# Shaping a minibinder against a RelE/ParE family toxin

The target is a type II toxin-antitoxin system RelE/ParE family toxin from Hymenobacter, and the starting design is an 87-residue helical minibinder.

Target sequence: MPRFALSELDGLDRLPNVRFPIYKLETNGTCEYDQWRETIKAEGTYAAELKTLDTLILMHAQMQRLSPSKYKELSGGGDIKEFEFRSRNLRIYGFKLPGGPGQQGKVIFIGGHNDKTQQKHDIARMRRTKKEYYDSQSK

Starting design: QDDEDSEDEKFDRMDEFLDILERIHEVESEEDLEELIEEFAELYERFRRWFERYGSDEDEGDLYLSAILRFFYQYVREARERIRRSQ

Modelled complex:
């Protein structure tokens, strides 16, 4: 069974009016989201879009409402909903972290491109990982 | 309802603001940055006036505009530093 940990999303500690935490998922010591981000930055083509997605994520943590073209909750995930942040060419996927007292949050898993076949694959991976994560927490 | 109309206008303006902010991340000269700053200021003022007249929730408008302005100042500062380093 994979070993999971949550790490802080960059930029939240300096942001005013944060209403809930957003974490990044680490699997066996590796954050796939951070690795994906470094790939996008190194390639360069969509680096500005990635910064736009960063803005959207931070505004979301302040509970600013985002249009469906920027943020959607996915259907079909059962009791624990999944989500995506959206730009023209990029997607960032994750799932909700239902809170205990005083906490609700979200976990970012990975990003990908806005390609129909890739999106289907990325969502399936995110759903398997969500299930593994919550199975690991139920003990 | 009025809050649905306010949300639609907020979403439309958010898309326009985000487009400007994204272009700030790509700008390579002070001249182009100043043009984007002017474009932002015009949009900000139009939306602020619109929200004061037609918005249904003053606290929501203030929080939204405050957030957008904060990101704007941060990204302009970063762009100026980036441009200076590239000289």
């Amino acid at each position: 069974m994979p070993r999971f940990a949550l790490s802080e999303l960059d930029g939240l500690d300096r942001l005013p009016n944060v209403r809930f935490p957003i974490y990044k998922l680490e699997t066996n010591g590796t954050c796939e989201y951070d690795q994906w981000r470094e790939t996008i930055k190194a390639e360069g083509t969509y680096a500005a879009e990635l910064k736009t997605l960063d803005t959207l994520i931070l505004m979301h943590a302040q509970m600013q409402r985002l249009s469906p073209s920027k943020y959607k909750e996915l259907s079909g995930g059962g009791d624990i909903k999944e989500f995506e942040f959206r730009s023209r060419n990029l997607r960032i996927y994750g799932f909700k972290l239902p809170g205990g007292p005083g906490q609700q949050g979200k976990v970012i898993f990975i990003g990908g491109h806005n390609d129909k076949t890739q999106q289907k694959h990325d969502i399936a991976r995110m759903r398997r990982t969500k299930k593994e994560y919550y199975d690991s927490q139920s003990k | 309802q009025d809050d649905e109309d306010s949300e639609d206008e907020k979403f439309d303006r958010m898309d326009e603001f985000l487009d400007i902010l994204e272009r700030i991340h790509e700008v390579e000269s002070e001249e182009d940055l100043e043009e984007l700053i002017e474009e932002f200021a015009e949009l900000y003022e139009r939306f602020r006036r619109w929200f004061e007249r037609y918005g249904s929730d003053e606290d929501e408008g203030d929080l939204y505009l405050s957030a957008i302005l904060r990101f704007f100042y941060q990204y302009v500062r970063e762009a100026r530093e980036r441009i200076r380093r590239s000289q």

None of these binders has been made or tested, so structures and outcomes alike are predictions.

The binder meets the target with its first and third helices. On helix 1, F11 lies against the target's R65, L66 and S67, while E7 and D15 form salt bridges with target R65 and K70. Further along, binder L18, E22, H25 and E26 follow the target helix bearing A48, T52 and L56. On helix 3, F71 rests among target L15, T55, L58 and M59, and Y75 hydrogen-bonds to target T55.

Each mutant is built on, and compared with, the best design so far, called the incumbent.

## 1. F11->E

Owing to F11->E, the complex is predicted to weaken greatly. Like the phenylalanine, the glutamate lies against target R65, L66 and S67, and it adds a salt bridge to R65. The contacts alone do not explain the drop; in this setting, the charge pair may not repay the loss of a large nonpolar ring.

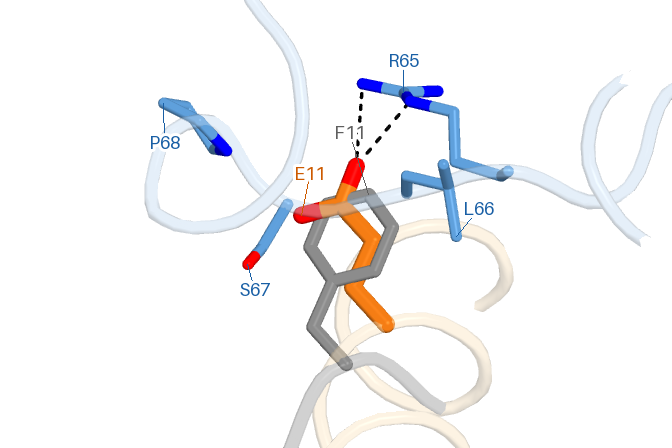
F11->E beside target R65, L66 and S67, with the old side chain gray, the new one orange and target residues blue. In every panel, a dashed line is a polar contact in that particular model; the text counts only contacts that most of the models share.

## 2. L18->V + E22->F

The mutant L18->V + E22->F is classed as strongly affinity-reducing in the prediction. The shorter valine keeps target L56 and K70 but no longer reaches T52. F22 packs against target E49, T52 and S87, giving up the glutamate's hydrogen bond to T52. Binder F71 also loses target L15, suggesting a wider shift that new polar contacts elsewhere do not offset.

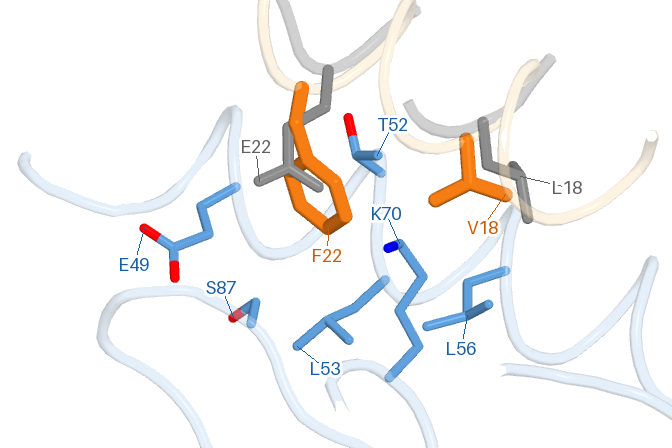
L18->V + E22->F near target E49, T52, L56 and K70, with the old binder laid onto the new pose.

## 3. F11->L + H25->W

With F11->L + H25->W, the modelled interface is likely as good as the incumbent's. Of the phenylalanine's target partners, leucine keeps only S67, while tryptophan covers target A48 and K51 as histidine did. Binder E22 gains a salt bridge to target R88. Losses and gains may cancel, and the starting design stays.

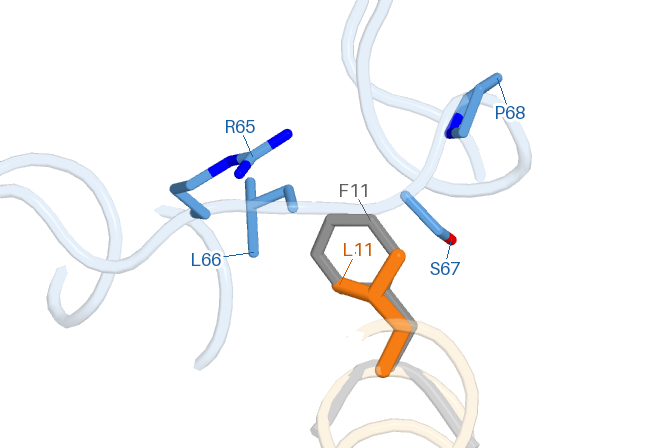
F11->L near target R65, L66 and S67.

## 4. L18->R + E26->D

Owing to L18->R + E26->D, the complex is expected to weaken sharply. The mutant cannot be placed reliably on the target, so its contacts are unknown. Binder L18 had nestled among target T52, L56 and K70, and E26 had touched target A48. A long cation beside that leucine and lysine is a plausible problem, though neither mutation is isolated.

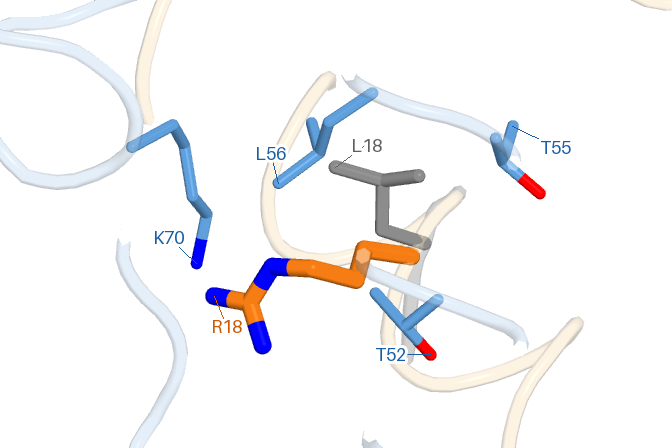
L18->R near target T52, L56 and K70, with the mutant laid onto the earlier design's pose.

## 5. D15->W + E26->I

For D15->W + E26->I, the predicted classification is strongly affinity-reducing. Again the binder finds no dependable placement. Tryptophan cannot reproduce the aspartate's salt bridge to target K70, which may matter. However, both unplaced mutants also replace binder E26, so that position could share the blame.

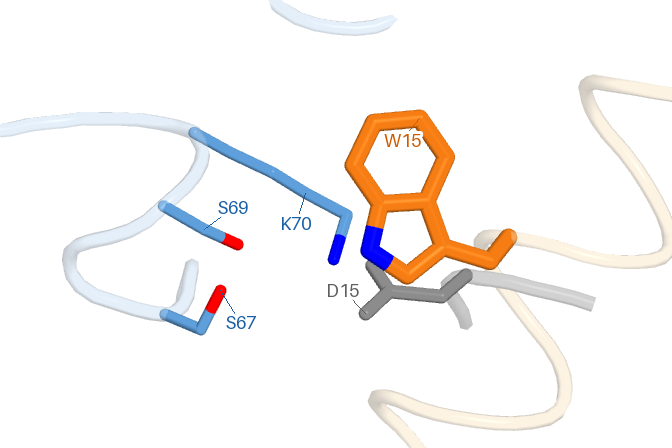
D15->W beside target S67, S69 and K70.

## 6. K10->Y + L63->E

The interface of K10->Y + L63->E is predicted to surpass the incumbent's. Both original residues only graze the target. Now Y10 packs against target R65, and E63 against target N17. Exchanging a lysine near an arginine for an aromatic ring plausibly helps, as may putting a polar residue beside a polar loop. Binder F17 also gains target M59. Both mutations carry forward, with the credit undivided.

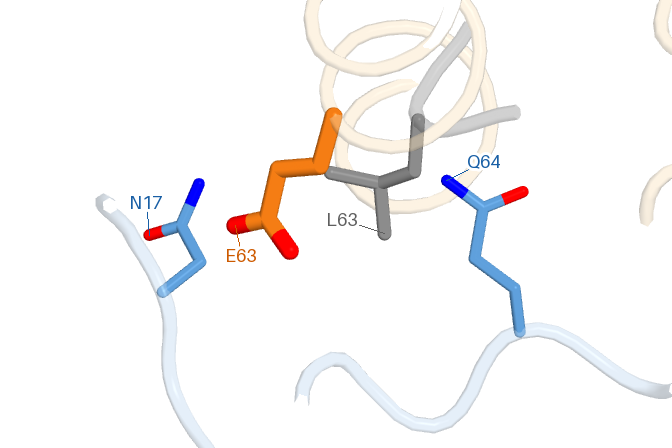
L63->E near target N17 and Q64.

## 7. A67->N

Owing to A67->N, the modelled complex strengthens. Alanine hardly reaches target Q62 and Q64, whereas asparagine packs against Q62 and hydrogen-bonds to both target N17 and Q62. Its amide can donate and accept hydrogen bonds, and it appears to link two separate stretches of the target chain. N67 joins the incumbent.

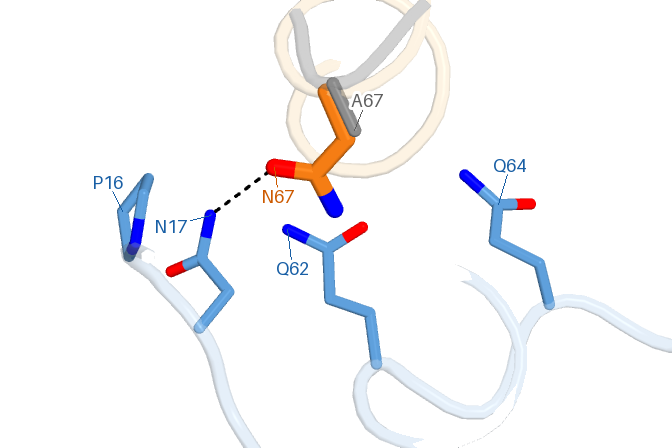
A67->N among target P16, N17, Q62 and Q64.

## 8. Y10->F + I68->V

The mutant Y10->F + I68->V is predicted to be affinity-reducing. F10 still lies against target R65, and V68, like the isoleucine, only brushes target M59. The clearer changes are indirect: binder N67 loses its hydrogen bond to target N17, which binder E63 takes up, and binder D15 and L18 lose target S67 and L56, respectively. These small trims may unsettle their neighbors.

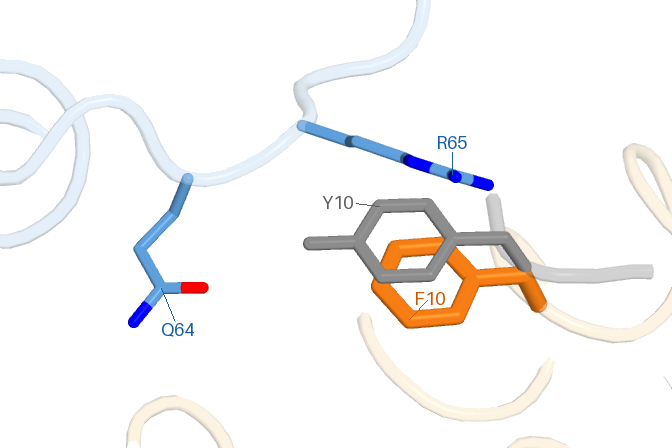
Y10->F beside target Q64 and R65.

## 9. N67->Q + F71->L

With N67->Q + F71->L, the computed interface is likely far worse than the incumbent's. The longer glutamine keeps a hydrogen bond to target Q62 but misses N17. Leucine merely skims target T55, where phenylalanine had engaged L15, T55, L58 and M59. Vacating this largely hydrophobic patch is probably costly, although the two effects cannot be separated.

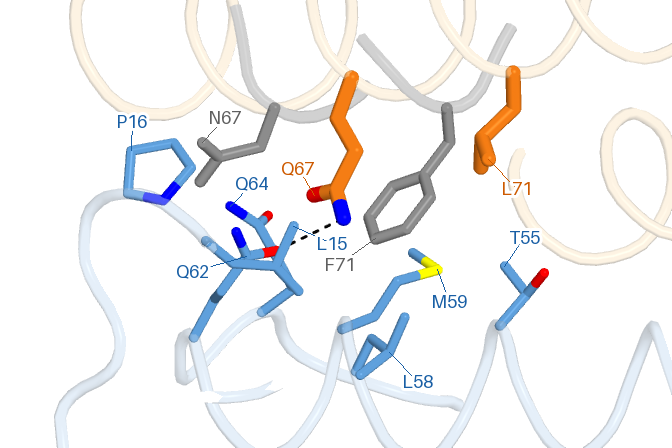
N67->Q + F71->L facing target L15, T55, L58, M59 and Q62.

## 10. L21->W

Owing to L21->W, the complex is predicted to weaken. Leucine makes only glancing contact with target T52 and T55, and tryptophan packs against T55 and M59. But binder F17 loses target M59, and binder Y75 loses its packing and hydrogen bond with target K51. The bulky ring seems to gain contact at its neighbors' expense.

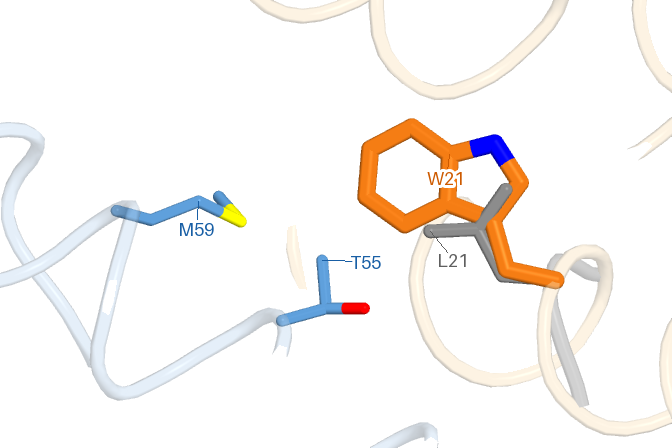
L21->W against target T55 and M59.

## 11. Y64->I

The mutant Y64->I is classed as affinity-neutral in the model. In the incumbent, the tyrosine packs against target Q64 and hydrogen-bonds to it through the binder's backbone; isoleucine retains only a faint touch. Those contacts apparently contribute little, and the incumbent is unchanged.

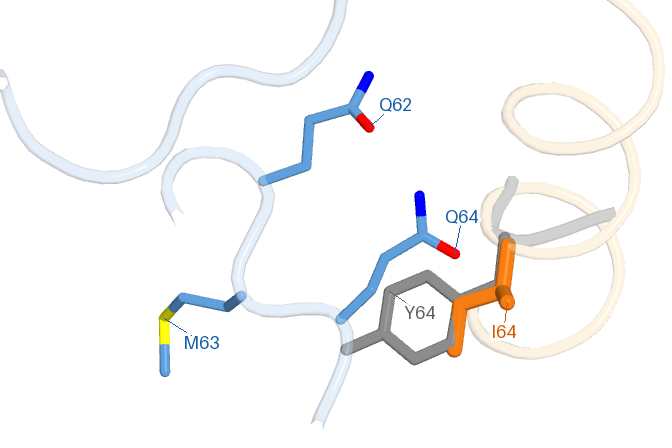
Y64->I near target Q62, M63 and Q64.

## 12. E22->K + R70->A

The predicted interface of E22->K + R70->A likely falls short of the incumbent's. Lysine removes a like-charge pairing with target E49 and keeps contact with T52, but forms no salt bridge and leaves A48. Alanine gives up the arginine's packing against target P16, and binder D15 loses its hydrogen bond to target S67. Any electrostatic relief seems outweighed.

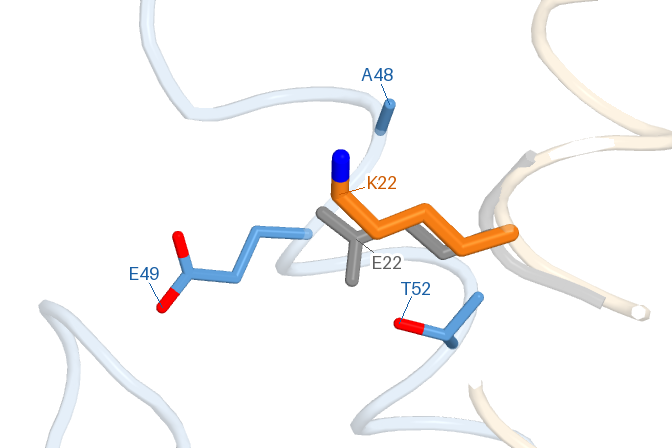
E22->K beside target A48, E49 and T52.

## 13. H25->N + N67->I

Owing to H25->N + N67->I, the modelled complex weakens. The smaller N25 keeps target A48 but loses K51. I67 packs against target M59 and Q62, yet its hydrocarbon side chain cannot make the asparagine's hydrogen bonds to target N17 and Q62. Either loss could be responsible.

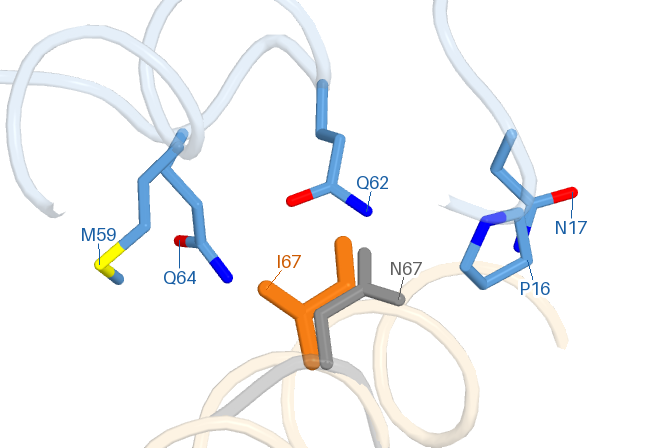
N67->I near target N17, M59 and Q62.

## 14. N67->I

Alone, N67->I has a predicted classification of affinity-reducing. Isoleucine still touches target Q62, but the amide's hydrogen bonds are gone, as is the one from binder D15 to target S67. This mutation is therefore harmful without H25->N, suggesting that binder position 67 needs polar partnership more than bulk.

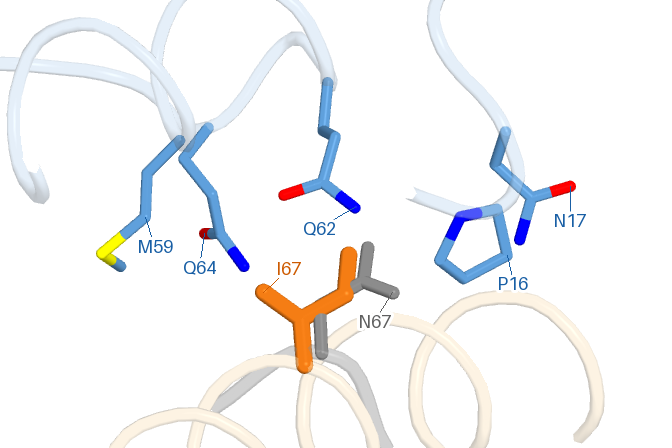
N67->I among target P16, N17, Q62 and Q64.

## 15. E22->L + E26->Y

With E22->L + E26->Y, the interface is expected to be worse than the incumbent's. Both new side chains touch target A48, as the glutamates did, but position 22 loses target T52. Nonpolar surface thus buys no new partners here. As with the lysine, removing the negative charge near target E49 does not secure a gain.

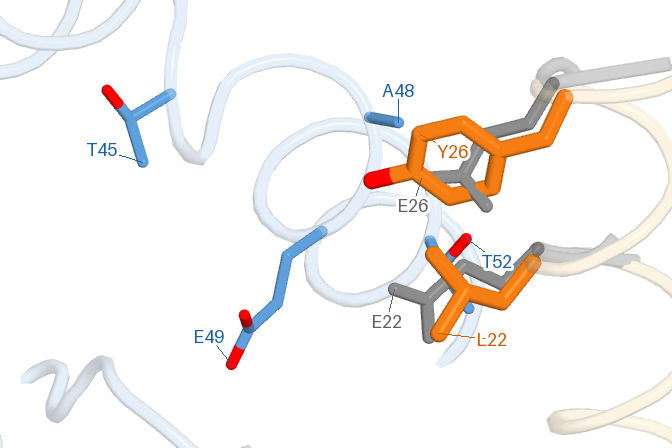
E22->L + E26->Y near target T45, A48, E49 and T52.

## 16. F11->E + Y64->K

Owing to F11->E + Y64->K, the complex is predicted to strengthen. E11 keeps target R65, L66 and S67 and adds a salt bridge to R65. K64 preserves the tyrosine's contacts with target Q64 and adds a hydrogen bond to the backbone of target Q62. Both carry forward.

F11->E makes the same contacts as in mutant 1, where it fares badly. The difference may come from K64, from the Y10, E63 and N67 acquired since, or from both. A mutation's value can depend on its surroundings.

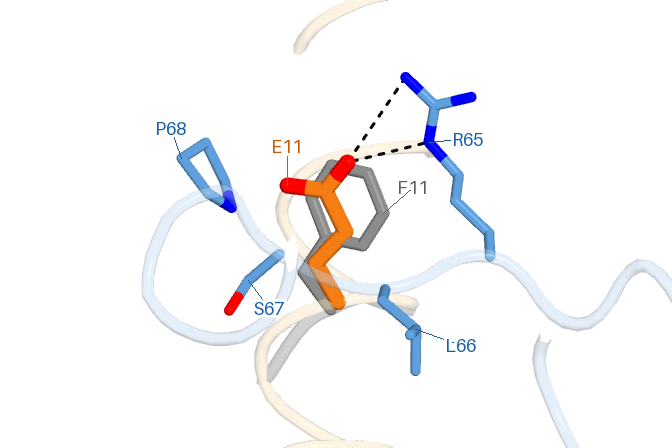
F11->E beside target R65, L66, S67 and P68.

## 17. I68->M

The mutant I68->M is predicted to be affinity-neutral. Methionine, like isoleucine, stays at the fringe of target M59 and Q64. Binder K64 gains a hydrogen bond to the backbone of target M63 without evident benefit, so I68 is retained.

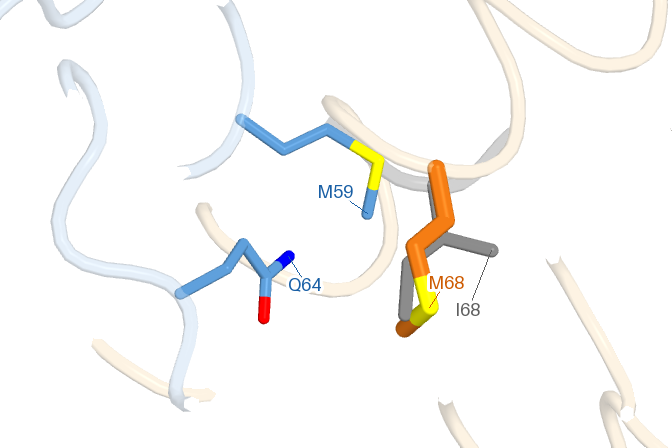
I68->M near target M59 and Q64.

## 18. L18->M + E63->P

The modelled interface of L18->M + E63->P is likely much worse than the incumbent's. Methionine keeps the leucine's target partners and adds T55 and M59. Proline still touches target N17 but forfeits the glutamate's salt bridge to target R19. Lacking a backbone NH, it may also disturb helix 3. That makes proline a natural suspect, although every mutant replacing binder L18 has fared badly.

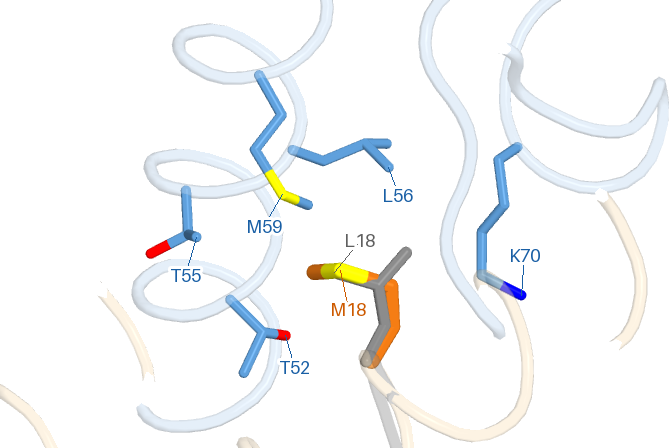
L18->M among target T52, T55, L56, M59 and K70.

## What this target wants

The best design is mutant 16, carrying K10->Y + F11->E + L63->E + Y64->K + A67->N. Its interface is confidently modelled and predicted to be far better than the starting one.

Final design: QDDEDSEDEYEDRMDEFLDILERIHEVESEEDLEELIEEFAELYERFRRWFERYGSDEDEGDEKLSNILRFFYQYVREARERIRRSQ

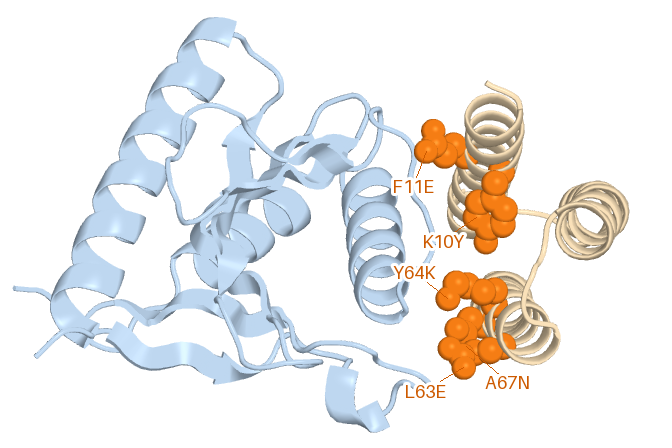
The final complex, with the target pale blue, the binder pale orange and side chains that differ from the start as orange spheres.

The predictions favor a hydrophobic center, with an aromatic residue at binder position 71 against target L15, T55, L58 and M59, and leucine at 18 against target T52 and L56. Binder Y75 adds hydrogen bonds to target T55 and the backbone of K51. Support for F71 and L18 comes from contacts and paired mutations only.

Around that center, they favor polar matching. The clearest case is asparagine at binder position 67, bridging target N17 and Q62. Acidic residues meet the target's positive charges: binder E7 and E11 pair with R65, D15 with K70, E63 with R19, and E78 with K51. Binder Y10 lies along target R65, and binder K64 reaches the target backbone at Q62. E11 is supported only in the company of the other retained mutations.

Binder positions 64 and 68 tolerate some variation. The predictions discourage tryptophan at 21 and isoleucine at 67 and, less conclusively, proline at 63 or replacing binder D15, E22 and E26. Above all, they disfavor adding contact at the cost of the packing and hydrogen bonds already in place.